# Substitutions in a minibinder against the ferric uptake regulation protein

The target is the bacterial ferric uptake regulation protein.

Target sequence: MDRLEKLCVEKGLRMTEPRRVIARVLSTSTDHPDAEELHRRANAQDASISLATVYRTVKLFEDAGIIQAHDFRDGRARYEEVPDEHHDHLINVRTGEVVEFHSEEIEELQELIAKKLGFRLVDHRLELYGVPLKDADKD

Starting binder sequence: SRLDKRYQIIDVGFEVHGMSFEEADRYADEIMAELPPDPALEAYLDRAEDRIDDLDDIEDRDERLRAKIRQLRRVDEMVAFFARRARRERRQ

A model of the two together, with the target as the first chain:
Amino acid sequence: MDRLEKLCVEKGLRMTEPRRVIARVLSTSTDHPDAEELHRRANAQDASISLATVYRTVKLFEDAGIIQAHDFRDGRARYEEVPDEHHDHLINVRTGEVVEFHSEEIEELQELIAKKLGFRLVDHRLELYGVPLKDADKD
Amino acid sequence: SRLDKRYQIIDVGFEVHGMSFEEADRYADEIMAELPPDPALEAYLDRAEDRIDDLDDIEDRDERLRAKIRQLRRVDEMVAFFARRARRERRQ
Repeated sequence: MDRLEKLCVEKGLRMTEPRRVIARVLSTSTDHPDAEELHRRANAQDASISLATVYRTVKLFEDAGIIQAHDFRDGRARYEEVPDEHHDHLINVRTGEVVEFHSEEIEELQELIAKKLGFRLVDHRLELYGVPLKDADKD
Repeated sequence: SRLDKRYQIIDVGFEVHGMSFEEADRYADEIMAELPPDPALEAYLDRAEDRIDDLDDIEDRDERLRAKIRQLRRVDEMVAFFARRARRERRQ
């Protein structure tokens, strides 16, 4: 059983065959597809999968915390599975490549800032935008 | 929600009328512009969406597809009916 499918079952979601197909497509898609691209890939495997089905399924998975939506400043929501560990994103503004990272130092600082302001930090999203140092030197 | 209804209308354009996604997207915009909020239509579309979701329990893929298309044809007819009614009411 695919990891994303297994997580869906653990969260108590009713898993129809279209939902299993969509889960597998998301699990095997490392390029952060939007809803239209996700539909194209899922429909190629199961013609009964409509755009409405994809949209409802993605919302169901997102509400359950199984996937997350991102807006990488191109105006379209893109989807990926929620990783076992929290990862932040560094976007190469010249190529669109996304580098996933995790920094204990950033996590600790975020918690400290929240605490100083009187809050217990529950969650965060961090997106960094940059250029590779090699390219920055040449430009 | 209004976004959920919009996606059903896109599916009608694509599956019933043979439109491209781009054409179906424009079609959905046109239809949604003609349809003021109407509780009867929203209740119908909610039930239609639930029926379509239930059809995913059909194991045979071809039967599932045919059943979904039949339901989308009914959605098409109901949306057209409400659009015509809304146009008549605006003229009066």

Every structure and binding outcome described here comes from computational prediction, not from measurement.

## Round 1: R to Q at position 61

Replacing R with Q at position 61, in binder helix 4, is predicted to be neutral. Q61 gives up the salt bridge to target D46 but still rests against that residue and hydrogen bonds to the backbone of target Q45, so the charge seems dispensable. Elsewhere, binder D53 switches its salt bridges from target R14 and R19 to R56, and binder E49 loses its backbone hydrogen bond to that arginine. The starting design is kept.

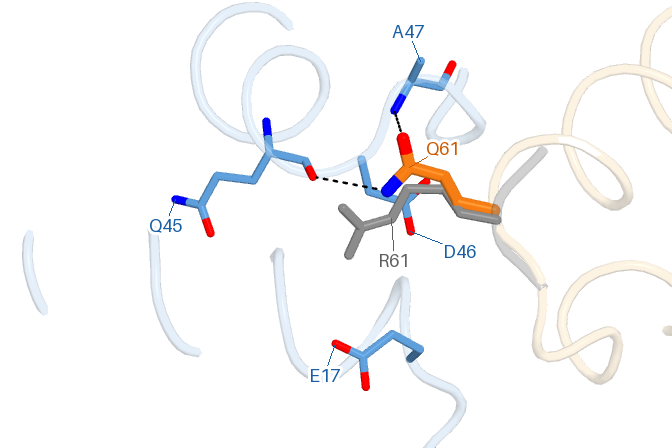
R to Q at position 61, with the old side chain in gray, the new one in orange, and target E17, Q45, D46 and A47 in blue. These views use one predicted model apiece and draw its polar contacts as dashes; only those that persist from model to model count as bonds in the text.

## Round 2: D to Y at position 11, R to Y at position 61

Tyrosines at binder positions 11 and 61 are computed to be unfavorable. D11, in helix 1, hydrogen bonds to target S50 and the backbone of L51 and A52. A bulky ring may fit that spot poorly, but the variant cannot be placed reliably, and neither substitution can be blamed alone. Both are dropped.

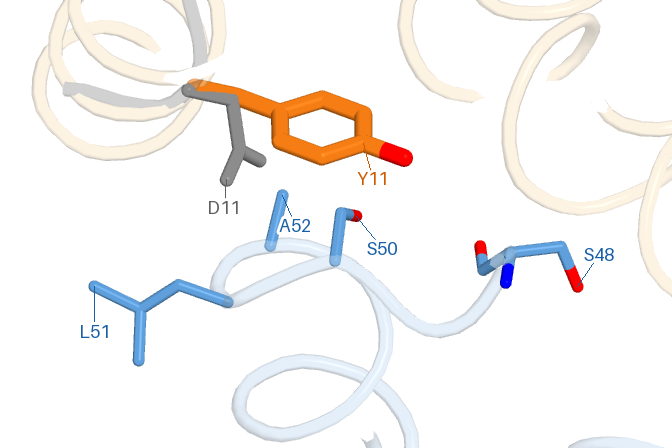
D to Y at position 11, overlaid on the earlier design's pose, with target S48, S50, L51 and A52.

## Round 3: Y to F at position 7, R to Q at position 61

F at binder position 7 and Q at 61 are predicted to be tolerated together, with no gain. In helix 1, Y7 lies against target L51, A52 and Y55, and F7 retains the last two, suggesting that the ring matters more than its hydroxyl. Binder Q61 keeps only its packing against target D46. The start remains the best design so far.

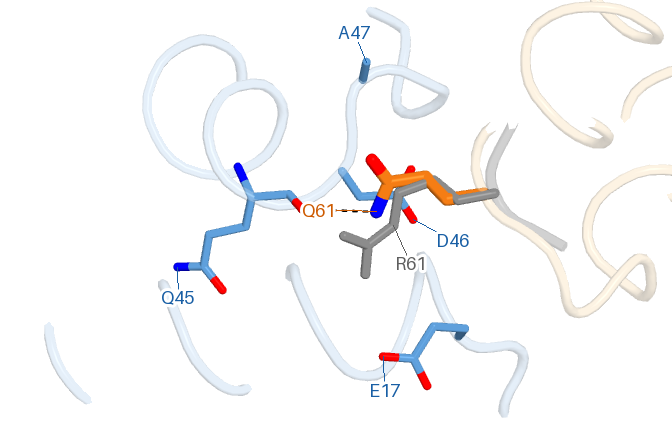
R to Q at position 61, beside target E17, Q45, D46 and A47.

## Round 4: D to Q at position 57, K to T at position 68

Q at binder position 57 with T at 68 gives a predicted loss and is set aside. D57, in helix 3, forms a salt bridge with target R14, while K68, in helix 4, hydrogen bonds to target T53 and the S48 backbone. Glutamine lacks the charge and threonine the reach, so either could be responsible, although the modelled complex is too uncertain to tell.

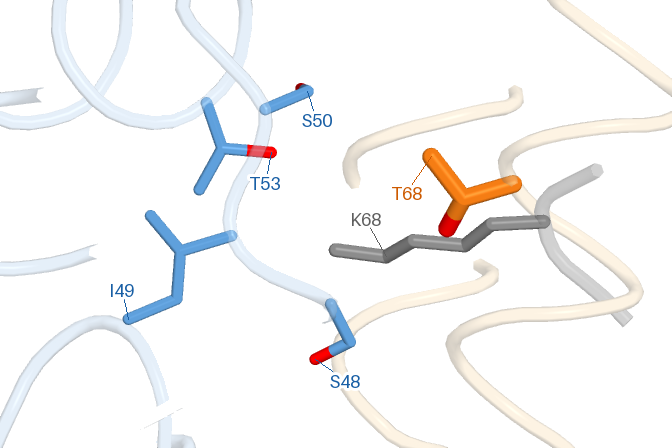
K to T at position 68, with target S48, I49, S50 and T53.

## Round 5: D to E at position 11, L to S at position 65

The combination of E at binder position 11 and S at 65 is predicted to be deleterious. Glutamate keeps the charge of D11, but its extra carbon may misalign the hydrogen bonds around target S50. Serine removes much of the nonpolar surface that L65, in helix 4, sets against target A47 and S48. No dependable pose is available to check either idea, and the starting design stays.

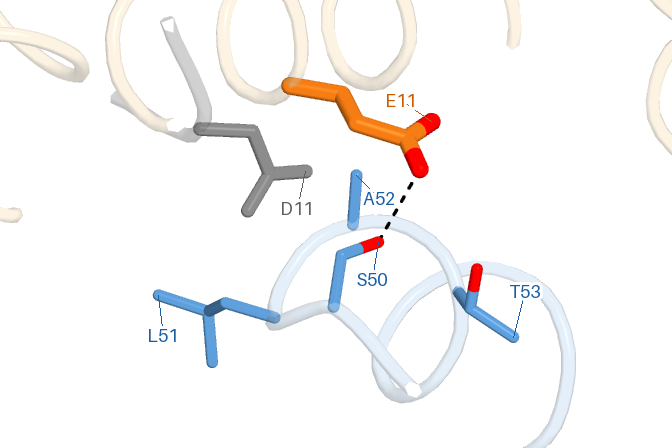
D to E at position 11, with target S50, L51, A52 and T53.

## Round 6: E to Y at position 15, D to E at position 46

Y at binder position 15 and E at 46 bring a large predicted gain. In helix 1, E15 only grazes target A47, whereas Y15 hydrogen bonds to target N43 and the backbone of A47 and I49, and leans on S50. Tyrosine suits such a loop, offering both a ring for packing and a hydroxyl that can donate and accept hydrogen bonds.

Binder position 46, in helix 3, has no consistent target contact before or after, while binder D53 gains packing against target R56. The contacts point to Y15, though the pair does not isolate it. Both substitutions are carried forward.

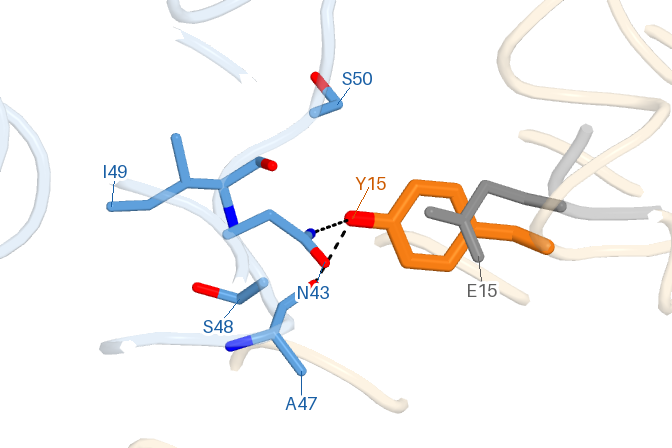
E to Y at position 15, with target N43, A47, S48, I49 and S50.

## Round 7: Y to H at position 15, D to W at position 56

Placing H at binder position 15 and W at 56 is predicted to be severely damaging. Histidine may be too short to reproduce the hydrogen bonds of Y15, and tryptophan may crowd target T16 and P18, where D56 of binder helix 3 sits. The variant has no trustworthy placement, so these remain inferences. The round 6 design stands.

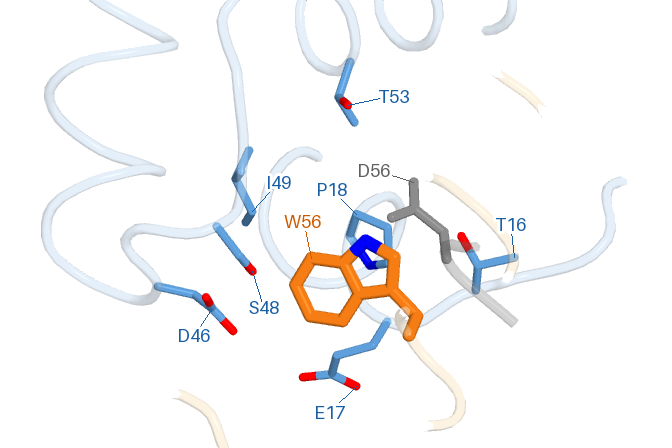
D to W at position 56, with target residues including T16, E17, P18 and T53.

## Round 8: E to Q at position 49

Changing E to Q at position 49, in binder helix 3, is computed to be favorable. Q49 loses the backbone hydrogen bond to target R56 but still packs there and now also touches target A52. The backbone of binder E46 picks up a bond to R56 instead. Binder D53 gains a hydrogen bond to target T53, while losing its salt bridge to R19 and its packing on R56, and binder F21 loses contact with target L51.

Removing one charge from an acidic helix face may let it settle more comfortably against the target. This becomes the best design so far.

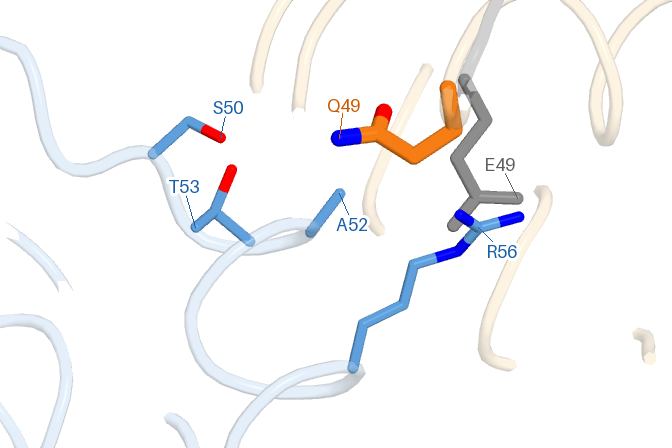
E to Q at position 49, with target S50, A52, T53 and R56.

## Round 9: Y to I at position 15, D to Q at position 56

With I at binder position 15 and Q at 56, the result is a predicted loss. I15 makes none of the tyrosine's hydrogen bonds and only brushes target S50. Binder Q56 stays against target T16 and P18 and adds a hydrogen bond to T16, while binder F21 and K68 gain contacts with target L51 and S50, respectively. The missing tyrosine is therefore the likelier cause. Neither substitution is kept.

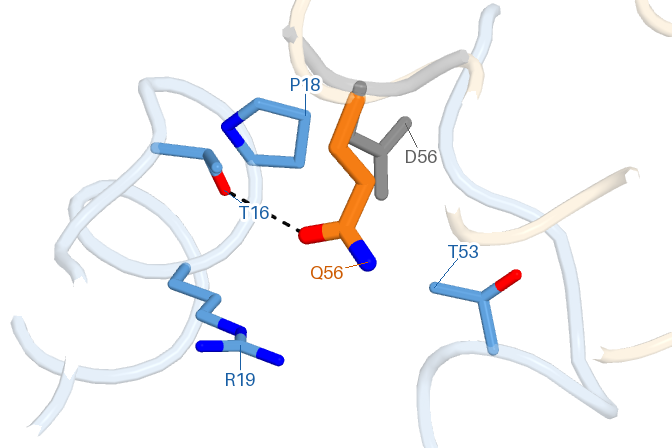
D to Q at position 56, with target T16, P18, R19 and T53.

## Round 10: Y to R at position 7, D to E at position 57

R at binder position 7 plus E at 57 is computed to be strongly unfavorable. Arginine puts a flexible, charged chain where a ring covered target L51, A52 and Y55, and glutamate lengthens the acid that paired with target R14. The first change is chemically harsher, but without a reliable pose their effects cannot be separated. The round 8 design is retained.

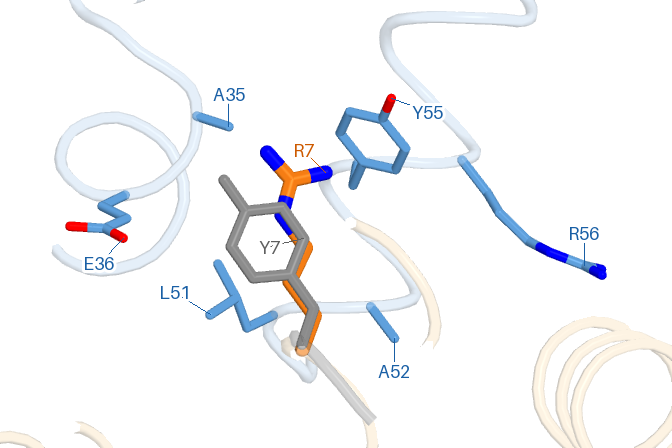
Y to R at position 7, overlaid on the earlier design's pose, with target A35, E36, L51, A52, Y55 and R56.

## Round 11: E to D at position 46, Q to M at position 49

Returning binder position 46 to D while placing M at 49 is predicted to be deleterious. M49 touches target A52 and R56 as glutamine did, but binder D46 lacks the backbone hydrogen bond to R56. Target T53 also changes partners, from binder D53 to K68. Helix 3 may be seated less well, through either substitution, and both are discarded.

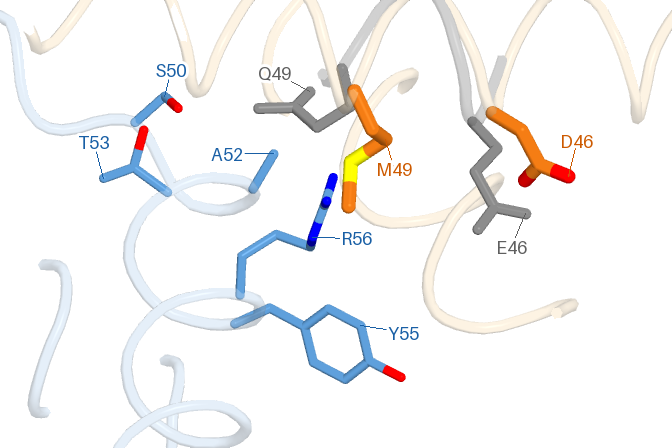
Q to M at position 49 and E to D at position 46, with target S50, A52, T53, Y55 and R56.

## Round 12: E to H at position 46

Histidine in place of binder E46 is predicted to be neutral. H46 preserves the backbone hydrogen bond to target R56 and adds one from its side chain, with no evident benefit. A negative charge therefore appears unnecessary here. E46 stays in the best design so far.

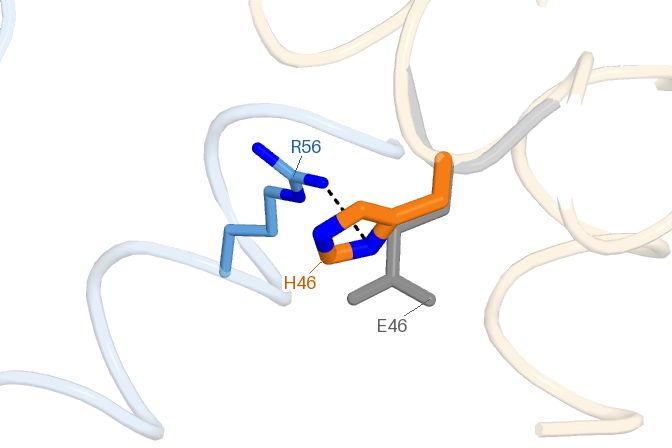
E to H at position 46, beside target R56.

## Round 13: R to K at position 61

Exchanging binder R61 for K produces no predicted change. In this background, both residues hydrogen bond to the backbone of target Q45 and lie against target D46. Together with round 1, this suggests that several long polar side chains can serve. R61 is retained.

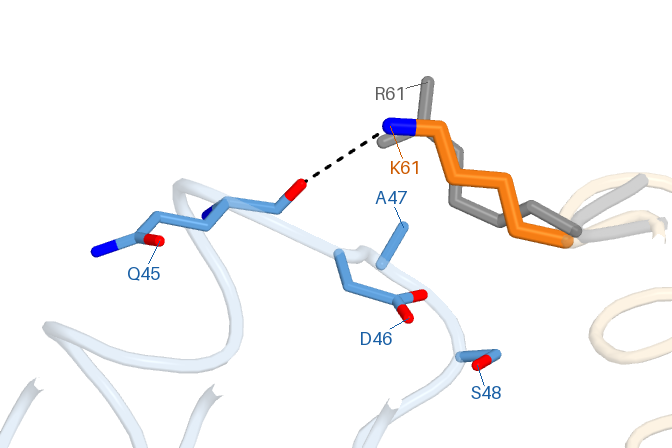
R to K at position 61, with target Q45, D46, A47 and S48.

## Round 14: D to S at position 11, F to L at position 21

S at binder position 11 with L at 21 causes a large predicted loss. S11 scarcely reaches target S50, L51 and A52, and the aspartate's hydrogen bonds disappear. In binder helix 2, L21 meets target H39, whereas F21 had no persistent contact. Losing the D11 bonds is the more plausible explanation, although L21 is not tested alone. The pair is not carried forward.

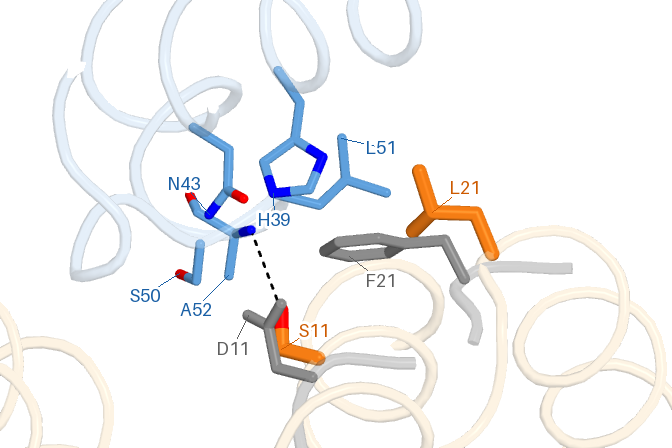
D to S at position 11 and F to L at position 21, with target H39, N43, S50, L51 and A52.

## Round 15: D to M at position 56

Methionine at binder position 56 is predicted to be tolerated, without advantage. M56 extends the aspartate's packing on target T16 and P18 to R19 and T53, and binder Q49 and K68 gain hydrogen bonds to target T53 and S50, respectively. The contacts do not explain why the outcome is unchanged. D56 is kept.

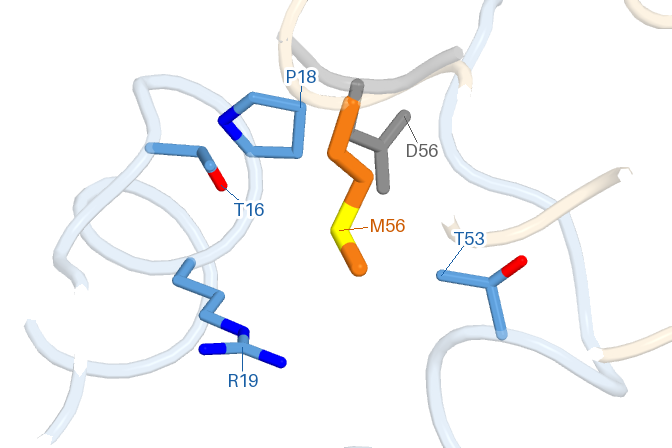
D to M at position 56, with target T16, P18, R19 and T53.

## Round 16: D to L at position 11, R to M at position 61

Introducing L at binder position 11 and M at 61 is predicted to be highly damaging. The complex is not modelled with confidence, but neither side chain can replace the old hydrogen bonds, from position 11 to target S50, L51 and A52 or from position 61 to target Q45. Leucine may also cover polar backbone groups without satisfying them. The best design so far is unchanged.

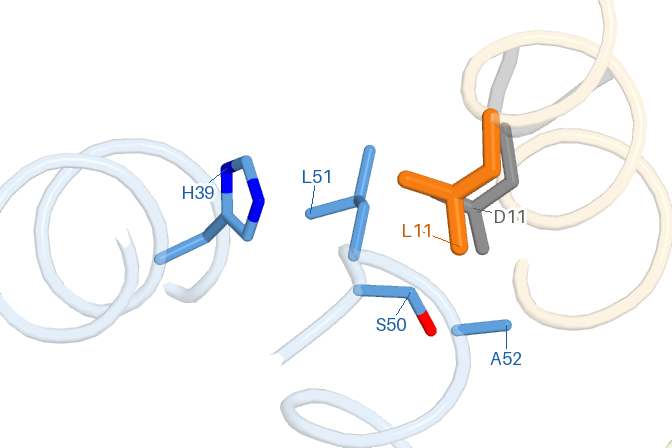
D to L at position 11, overlaid on the earlier design's pose, with target H39, S50, L51 and A52.

## Round 17: Y to F at position 7, Q to M at position 49

F at binder position 7 combined with M at 49 is computed to be unfavorable and is dropped. Both keep their predecessors' packing partners. As in round 11, however, binder position 46 loses its backbone bond to target R56, and target T53 bonds to binder K68 instead of D53. Since both rounds share M49, and F7 is tolerated in round 3, methionine is the stronger suspect, though it is never isolated.

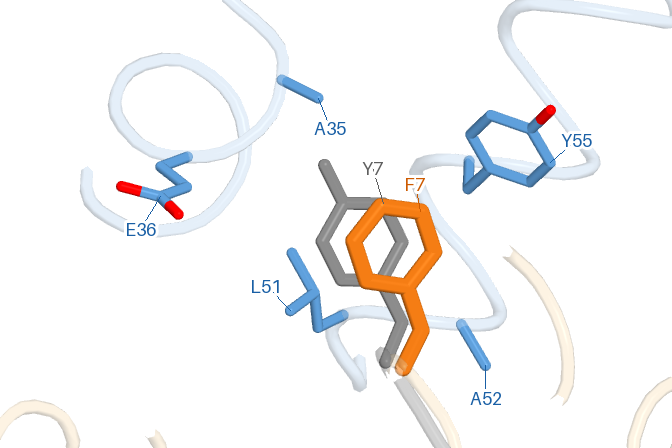
Y to F at position 7, with target A35, E36, L51, A52 and Y55.

## The final design and what the predictions favor

The best design overall comes from round 8 and represents a large predicted gain over the start, with a confidently modelled interface. It carries E to Y at position 15, D to E at position 46 and E to Q at position 49.

Final binder sequence: SRLDKRYQIIDVGFYVHGMSFEEADRYADEIMAELPPDPALEAYLERAQDRIDDLDDIEDRDERLRAKIRQLRRVDEMVAFFARRARRERRQ

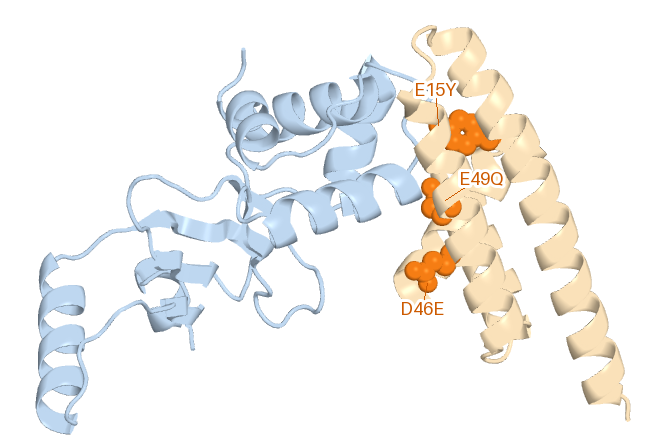
The final complex, with the target in pale blue, the binder in pale orange, and side chains that differ from the start as orange spheres.

On binder helix 1, the predictions favor an aromatic ring at position 7 against target L51, A52 and Y55. They favor aspartate at 11, bonding to target S50 and the backbone at the start of the following helix, and tyrosine at 15, reaching target N43 and the neighboring loop backbone. Every variant that replaces D11 or Y15 shows a predicted loss, although each also carries a second substitution.

On binder helix 3, the favored design sets D50 and D53 against target R56, and D57 against target R14. Binder position 49 does better with neutral glutamine than with glutamate, the only predicted gain traced to a single substitution. On helix 4, binder R64 pairs with target D46, while binder L65 and K68 meet the loop around target S48. There is latitude at binder positions 46 (E or H), 56 (D or M) and 61 (R, K or Q).

With the caution that these changes come in pairs, the predictions argue against arginine at binder position 7, methionine at 49, tryptophan at 56, replacing D57, and shortening L65 or K68. Most consistently, they favor keeping the hydrogen bonds of binder D11 and Y15 intact.